Side chains at the interface of a minibinder and a CoA-binding protein

The surface our binder covers combines two neighbouring helices, one partly polar and the other largely hydrophobic, with the loops beside them. It belongs to a CoA-binding domain-containing protein from Pseudonocardiaceae, and a 71-residue minibinder lays its strands across it. Nothing here is measured in a laboratory: the structures are computed, and each outcome is judged from the predicted interface.

Target sequence: MSDTATAERVLSEASTIAVVGLSRDPAKSAHSVPAAMQSAGFRVIPVHPSADVLLGERVYRSLADIPEHVDIVDVFRPSGEAAAVARDAAAIGATALWLQQGIISEEARTIAAEAGMDYVEDQCIAVVRALAGITR

Starting binder: QTENEPLSEEDAKILVRKAGLNPDDYDINKDIPPVKVKDKKYYTVFAYPKGSDNYKDVIMITLEMTKSDFQ

In silico complex, binder last:
Amino acid sequence: MSDTATAERVLSEASTIAVVGLSRDPAKSAHSVPAAMQSAGFRVIPVHPSADVLLGERVYRSLADIPEHVDIVDVFRPSGEAAAVARDAAAIGATALWLQQGIISEEARTIAAEAGMDYVEDQCIAVVRALAGITR
Amino acid sequence: QTENEPLSEEDAKILVRKAGLNPDDYDINKDIPPVKVKDKKYYTVFAYPKGSDNYKDVIMITLEMTKSDFQ
């Protein structure tokens, strides 16, 4: 299955997205991309070390603190941090791990594969949604 | 880097005009690389209205662009 087909399938099956590294700065794509997903009807759960509210949603300190199932863990962190996020996503039983554009990690790919998570890297989730016409 | 040439500032303005917007009214973010689907190439920008602090006013534009669009 091509990378594009995998990304579309993963997104077509998802409703709840935990966003690791959601930016406080509304002029950054790490803020605007999650906002676009929320506007399209997805449930966006922010994960951030210190913010209390982002996009009008309660912010959690870690993936482990989220009290509900997560379909996609969407990552806006440097590639060198991706493996740690992959381990946390695996520990909570997330369905898929999604690394945003410019974020590539062979170690995170291996962790996702071993945990049975679908894996997407180096793609913008909001662009995949828009081109596939997916709404919630 | 393969086929993903970033948009120039002028090409990003062309994209914004194609969406029916005046590019002079926006600060444009063109960080998202283009994607190719079924031999069509799609480009994405975020258009941030000048003078607005409200993130809900930001417009995401994704459109097919061809060689004729850049002339």

At the outset, binder F46, Y48 and Y55 cover the region around target S32, while binder Y42, T44, M60 and T62 face the helix carrying target V127 and L131. All replacements are in the binder, and each candidate is built from and compared with the reference, the best design so far.

1. We begin with Y42F/F46E/M60L. Binder Y42 rests on target L131, F46 on target S32 and V33, and M60 on target A126 and V127. The model suggests that these replacements leave affinity far lower than before. No reliable bound arrangement emerges. Burying a charge where a ring sat is a plausible cause, though the three changes cannot be separated.

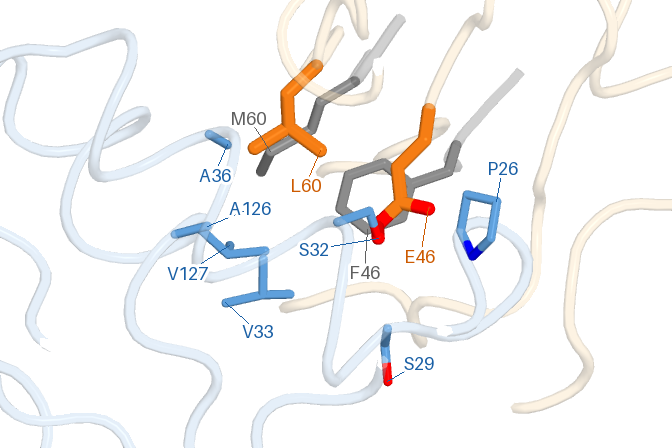
M60L and F46E near target S32, V33, A126 and V127, with old side chains gray, new ones orange and target residues blue. In every panel, a dashed line is a polar contact in that particular model; only those that persist from model to model count as bonds in the text.

2. F46L changes only the ring lying over target S32 and V33. Probably, it leaves the binder holding the target far less tightly. The model cannot place the binder with any certainty. Leucine is still hydrophobic, so the inference is that this spot needs the size and flat shape of phenylalanine as well.

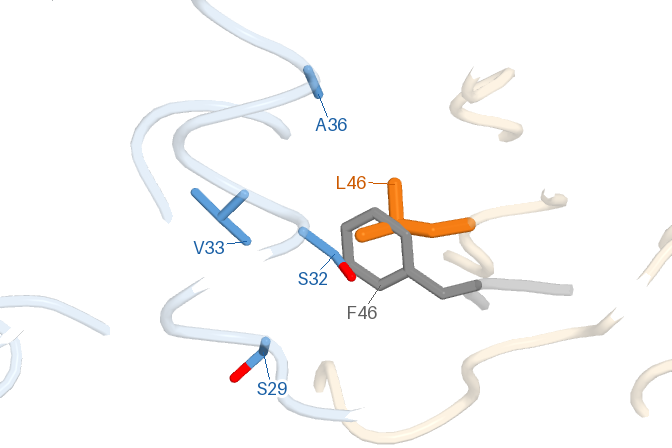
F46L beside target S29, S32, V33 and A36.

3. F46Y/Y55M/M60S alters that ring, the loop tyrosine touching target H31, A35 and L55, and the methionine against target A126 and V127. Introducing these is predicted to lower binding sharply. The complex has no dependable geometry. An added hydroxyl may fit poorly at binder position 46, but either other change could contribute.

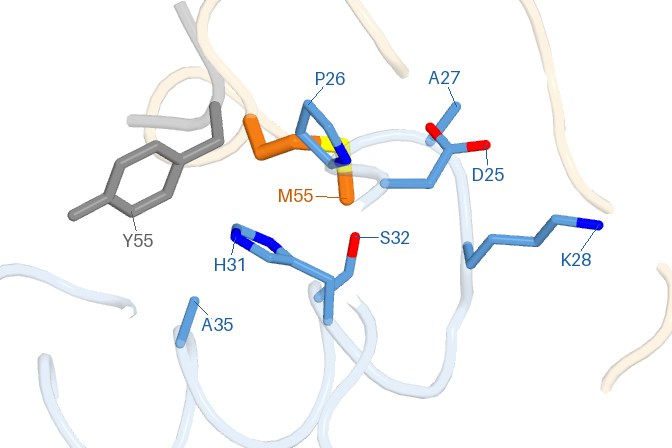
Y55M laid onto the earlier design's pose, near target H31, S32 and A35.

4. V37Y replaces a valine on the binder's second strand that only grazes target L131. Carrying it, the design is probably a stronger binder than the reference. The tyrosine lies against target T4, E8 and L131 and forms a hydrogen bond with E8. Its length likely brings another helix within reach, with a ring for packing and a hydroxyl for the carboxylate. This candidate becomes the reference.

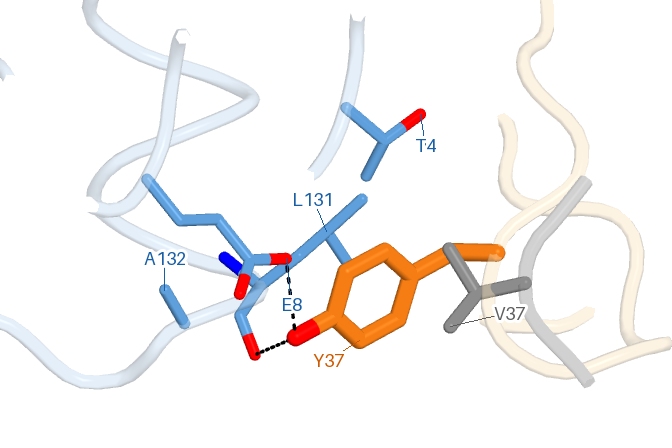
V37Y with target T4, E8, L131 and A132.

5. Next comes N29D/D31E/K56R. Binder N29 hydrogen-bonds to the backbone of target A27, D31 brushes target S29, and K56 has no lasting partner. The model suggests that affinity ends up higher than before. D29 now nestles against target A27, K28 and S32, hydrogen-bonding to S32 and the S29 backbone. E31 forms a salt bridge with target K28 and hydrogen bonds with target S29, while R56 stays unengaged. The acids seem suited to this patch of hydrogen-bond donors and positive charge, although their shares are unknown. All three replacements join Y37 in the reference.

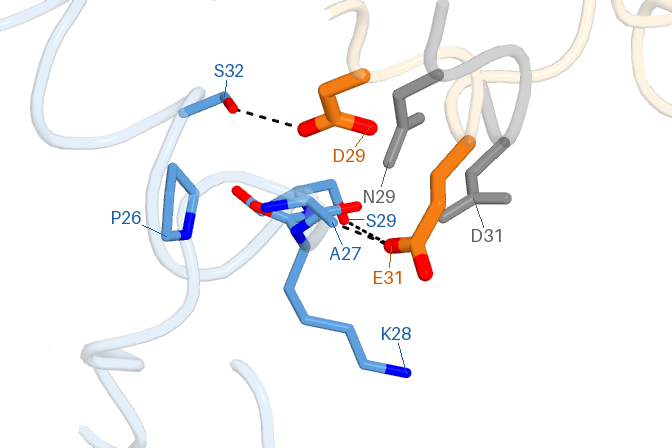
N29D and D31E beside target A27, K28, S29 and S32.

6. In I32L/T44F/V58S, the outgoing I32 touches target S29 and C124, T44 touches target V127, and V58 touches target A35. Probably, the set leaves the binder attached much less tightly. Binder L32 keeps only C124, F44 reaches V127 and L131, and S58 loses its partner. The salt bridge from binder E31 also goes. A bulky ring may shift the fit, or the lost valine may matter.

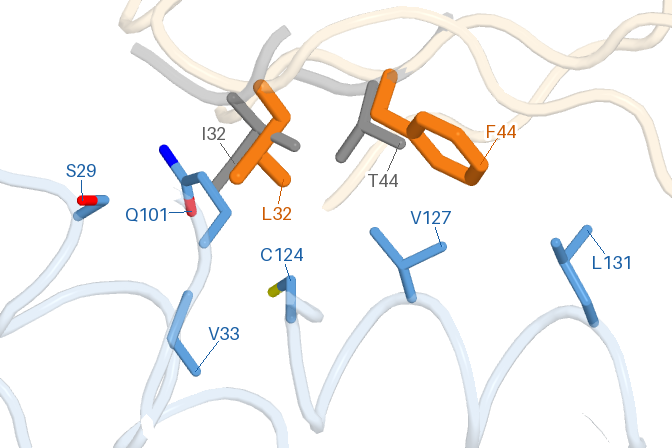
I32L and T44F near target S29, C124, V127 and L131.

7. Consider I32L/Y55L/M60Q. Binder I32 meets target S29 and C124, Y55 now lies along target L55 and G56 and bonds to their backbone, and M60 spans target A36, A126, V127 and A130. Introducing the three is expected to leave binding roughly intact. Binder L32 keeps both partners, binder L55 turns to target H31, and Q60 touches target A126 and hydrogen-bonds to its backbone. That bond may offset the lost packing. The reference stays.

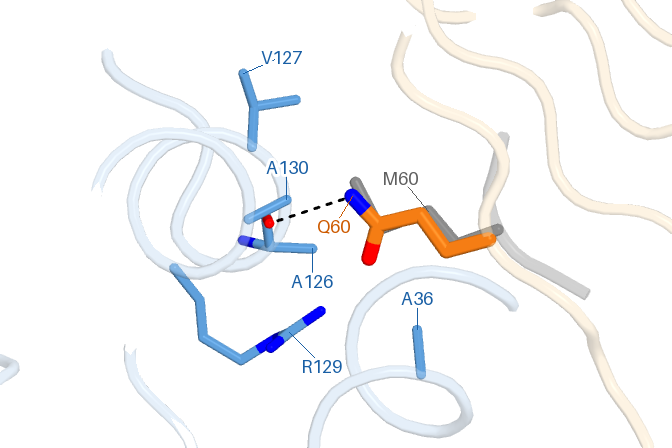
M60Q among target A36, A126, V127 and A130.

8. E31G/Y37V/Y48K changes the glutamate paired with target K28, the tyrosine bonded to target E8, and the tyrosine that touches target P26 and hydrogen-bonds to target H31 and S32. Carrying these, the design is probably a far weaker binder. The model finds no convincing placement. Polar anchors in separate places change together, so none can be singled out.

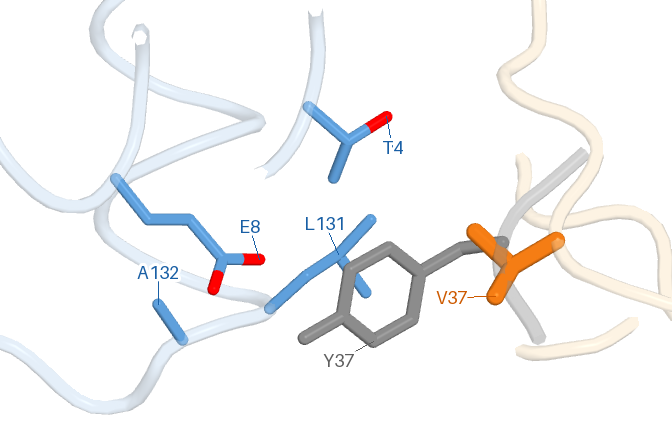
Y37V laid onto the earlier design's pose, near target T4, E8 and L131.

9. Y55D swaps the binder tyrosine lying along target L55 and G56 for a short acid. The model suggests that affinity remains about where it was. The aspartate hydrogen-bonds to target H31, while binder Y48 gives up its own bond to that histidine. With leucine also accommodated, this loop position appears able to trade one contact for another. We keep the reference.

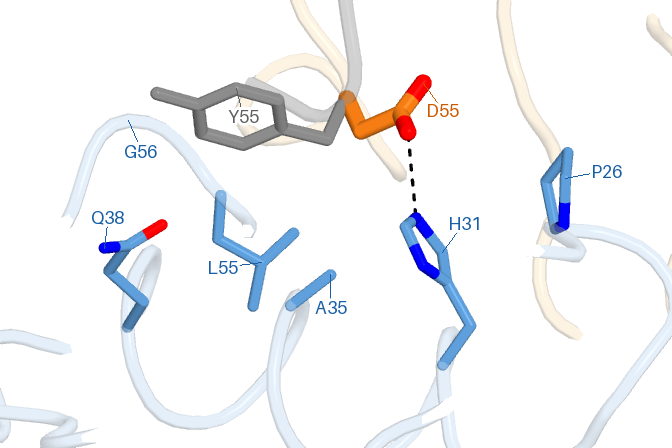
Y55D near target H31, L55 and G56.

10. V35S concerns a second-strand valine that sits against target V127. Probably, it leaves the binder gripping the target far less tightly. Serine hardly reaches V127, and binder M60 loses target A36. A small polar group likely leaves a hydrophobic spot poorly covered, and may also support the strand less well than valine does.

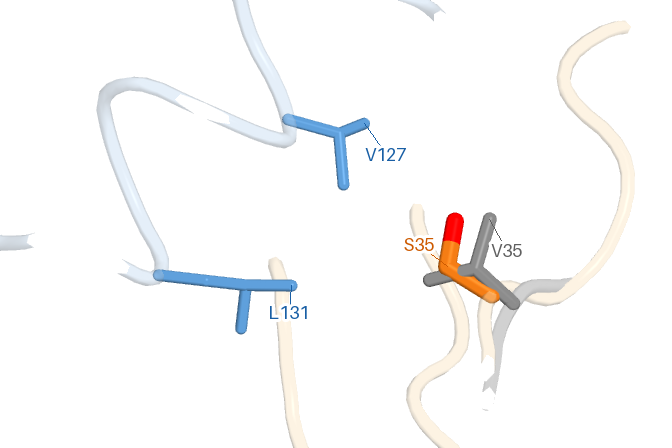
V35S facing target V127 and L131.

11. Here is I32L alone, at the isoleucine touching target S29 and C124. Introducing it should, by prediction, leave binding essentially intact. Leucine keeps both contacts, presumably because it offers the same hydrophobic bulk. This points to T44F, V58S or the combination as the trouble in candidate 6. The reference retains isoleucine.

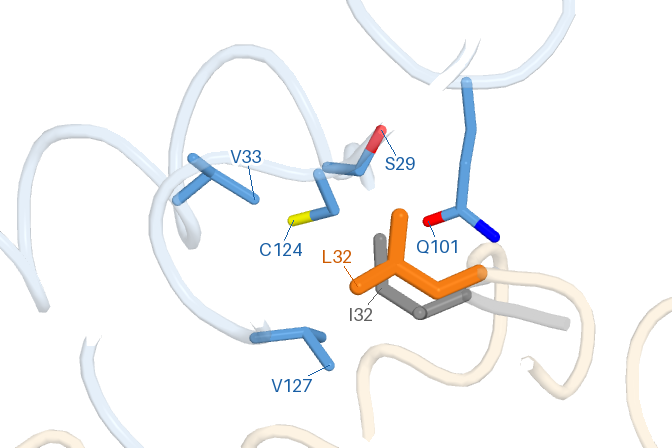
I32L near target S29, V33 and C124.

12. I32V/P33V/T62A alters that isoleucine, the proline against target Q101, and the threonine against target L131. Carrying them, the design is probably a much weaker binder than the reference. Binder V32 has no persistent contact, binder V33 only skims Q101, and A62 still meets L131. Binder D29 and E31 both lose interactions with target K28. A shorter side chain and the loss of proline's rigidity may unsettle the loop beside those acids.

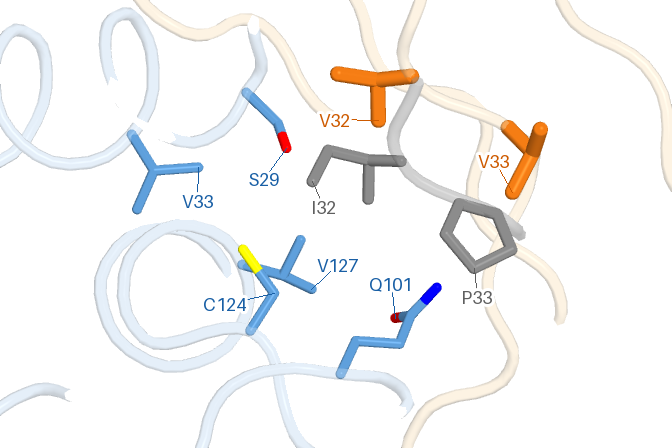
I32V and P33V near target S29, Q101 and C124.

13. E31A/I32S/T44F replaces the binder's partners for target K28 and S29, for target S29 and C124, and for target V127, respectively. The model suggests that affinity falls far below its previous level. Binder A31 and S32 both disengage, and D29 loses much of its hold. F44 still touches V127, and binder K38 gains a salt bridge with target E8. That gain apparently cannot make up for the detached loop, although the ring may also contribute to the drop.

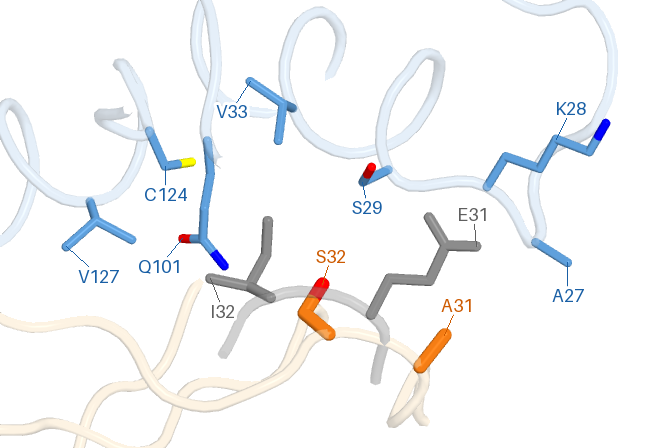
E31A and I32S near target K28, S29 and C124.

14. Now take D29E/I32Q/F46M. Binder D29 fits against target A27, K28, S29 and S32, I32 touches target S29 and C124, and F46 covers target S32, V33 and A36. Probably, the binder is left holding on far less tightly. E29 retains only the hydrogen bond to S32, Q32 makes glancing contacts, and E31 loses its salt bridge. M46 keeps the ring's partners, though perhaps not its fit. The longer acid may be out of register, but its effect is not isolated.

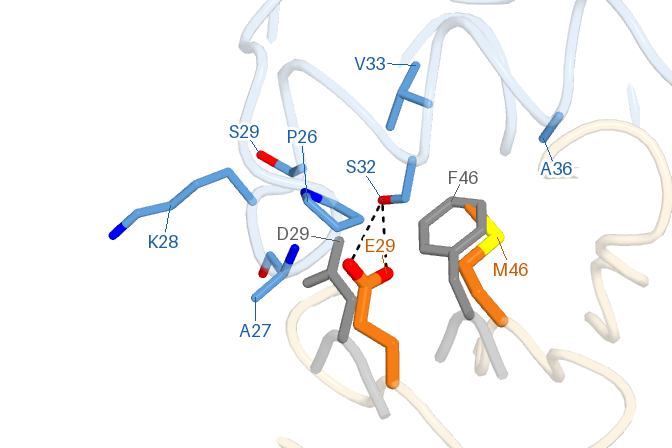
D29E and F46M near target A27, K28, S32, V33 and A36.

15. Y48K/M60D/T62A changes the tyrosine at target P26, H31 and S32, the methionine between target A36 and the A126 helix, and the threonine at target L131. Introducing them is predicted to lower binding greatly. K48 hydrogen-bonds to S32 and the P26 backbone, D60 forms a salt bridge with target R129, and A62 keeps L131. Meanwhile, binder D29 loses much of its contact with target A27, K28 and S29. The new polar links seem a poor exchange for the lost packing.

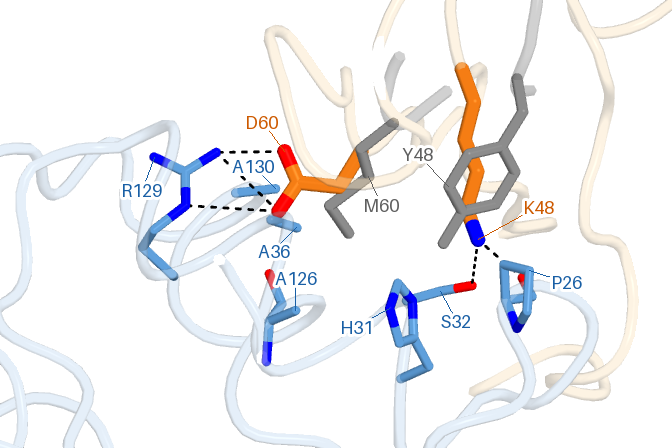
M60D and Y48K near target P26, H31, S32, A126 and R129.

16. D29K reverses the charge of the residue that lies against target A27 and K28 and bonds to target S29 and S32. Carrying it, the design is probably a weaker binder than the reference. Lysine merely brushes A27, and binder E31 loses its salt bridge with target K28. Lysine cannot accept hydrogen bonds as aspartate does and may repel K28, so D29 likely helps seat its neighbours too.

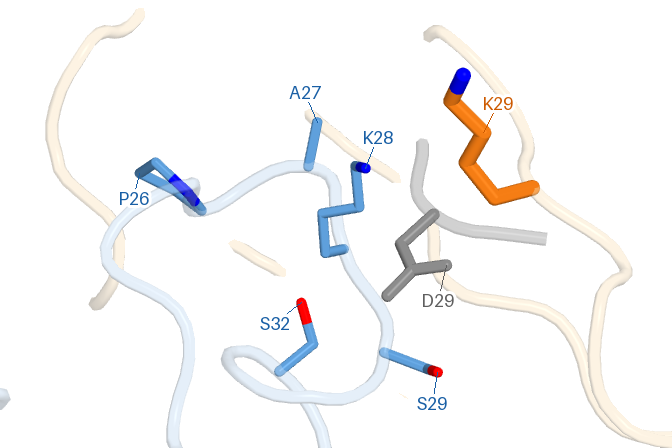
D29K beside target A27, K28, S29 and S32.

17. D29S/P33A/Y37V replaces that aspartate, the proline against target Q101, and the tyrosine reaching target T4, E8 and L131. The model suggests that affinity is left lower than before. Binder S29 only grazes target A27, V37 only grazes L131, and A33 hydrogen-bonds to Q101 through its backbone. The salt bridge from binder E31 disappears again. The result fits the earlier evidence for D29 and Y37, without telling us what proline contributes.

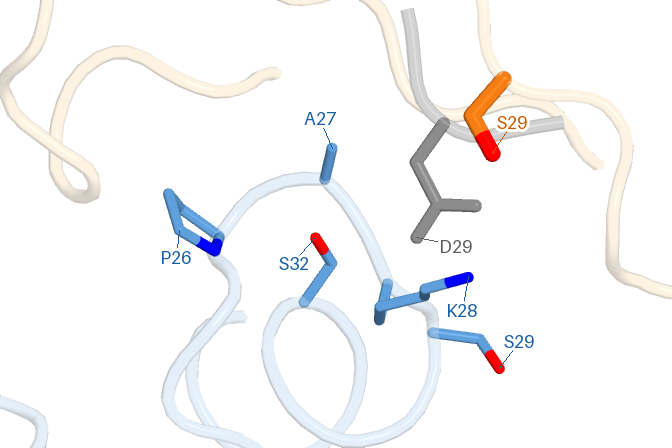
D29S beside target A27, K28, S29 and S32.

The best design overall is candidate 5, which carries N29D/D31E/V37Y/K56R. It has a confidently modelled interface and is predicted to bind far better than the starting design.

Final binder: QTENEPLSEEDAKILVRKAGLNPDDYDIDKEIPPVKYKDKKYYTVFAYPKGSDNYRDVIMITLEMTKSDFQ

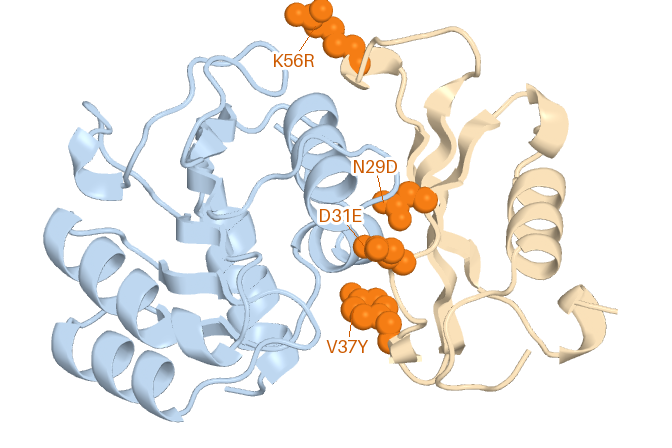
The whole final complex, with the target pale blue, the binder pale orange and side chains that differ from the start as orange spheres.

So what does this target want? The predictions favor hydrophobic cover on its helices: binder F46 over target S32, V33 and A36, and binder V35 against target V127. Single replacements at either position cost a great deal in the model. They also favor binder Y37, long enough to touch target T4 and L131 and bond to E8.

Around target A27, K28, S29 and S32, the predictions favor a short acid at binder position 29 and glutamate at 31, with isoleucine or leucine at 32 reaching target C124. Keeping binder P33, T44, Y48, V58 and T62 is prudent, although they are only ever changed in combination. Binder position 55 is permissive, and position 60 accepts glutamine in at least one setting.

The predictions argue against trading the ring at binder position 46 for leucine, putting a small polar residue at 35, or placing a positive charge at 29. They also warn against trusting a new salt bridge when established packing and hydrogen bonds are lost along the way.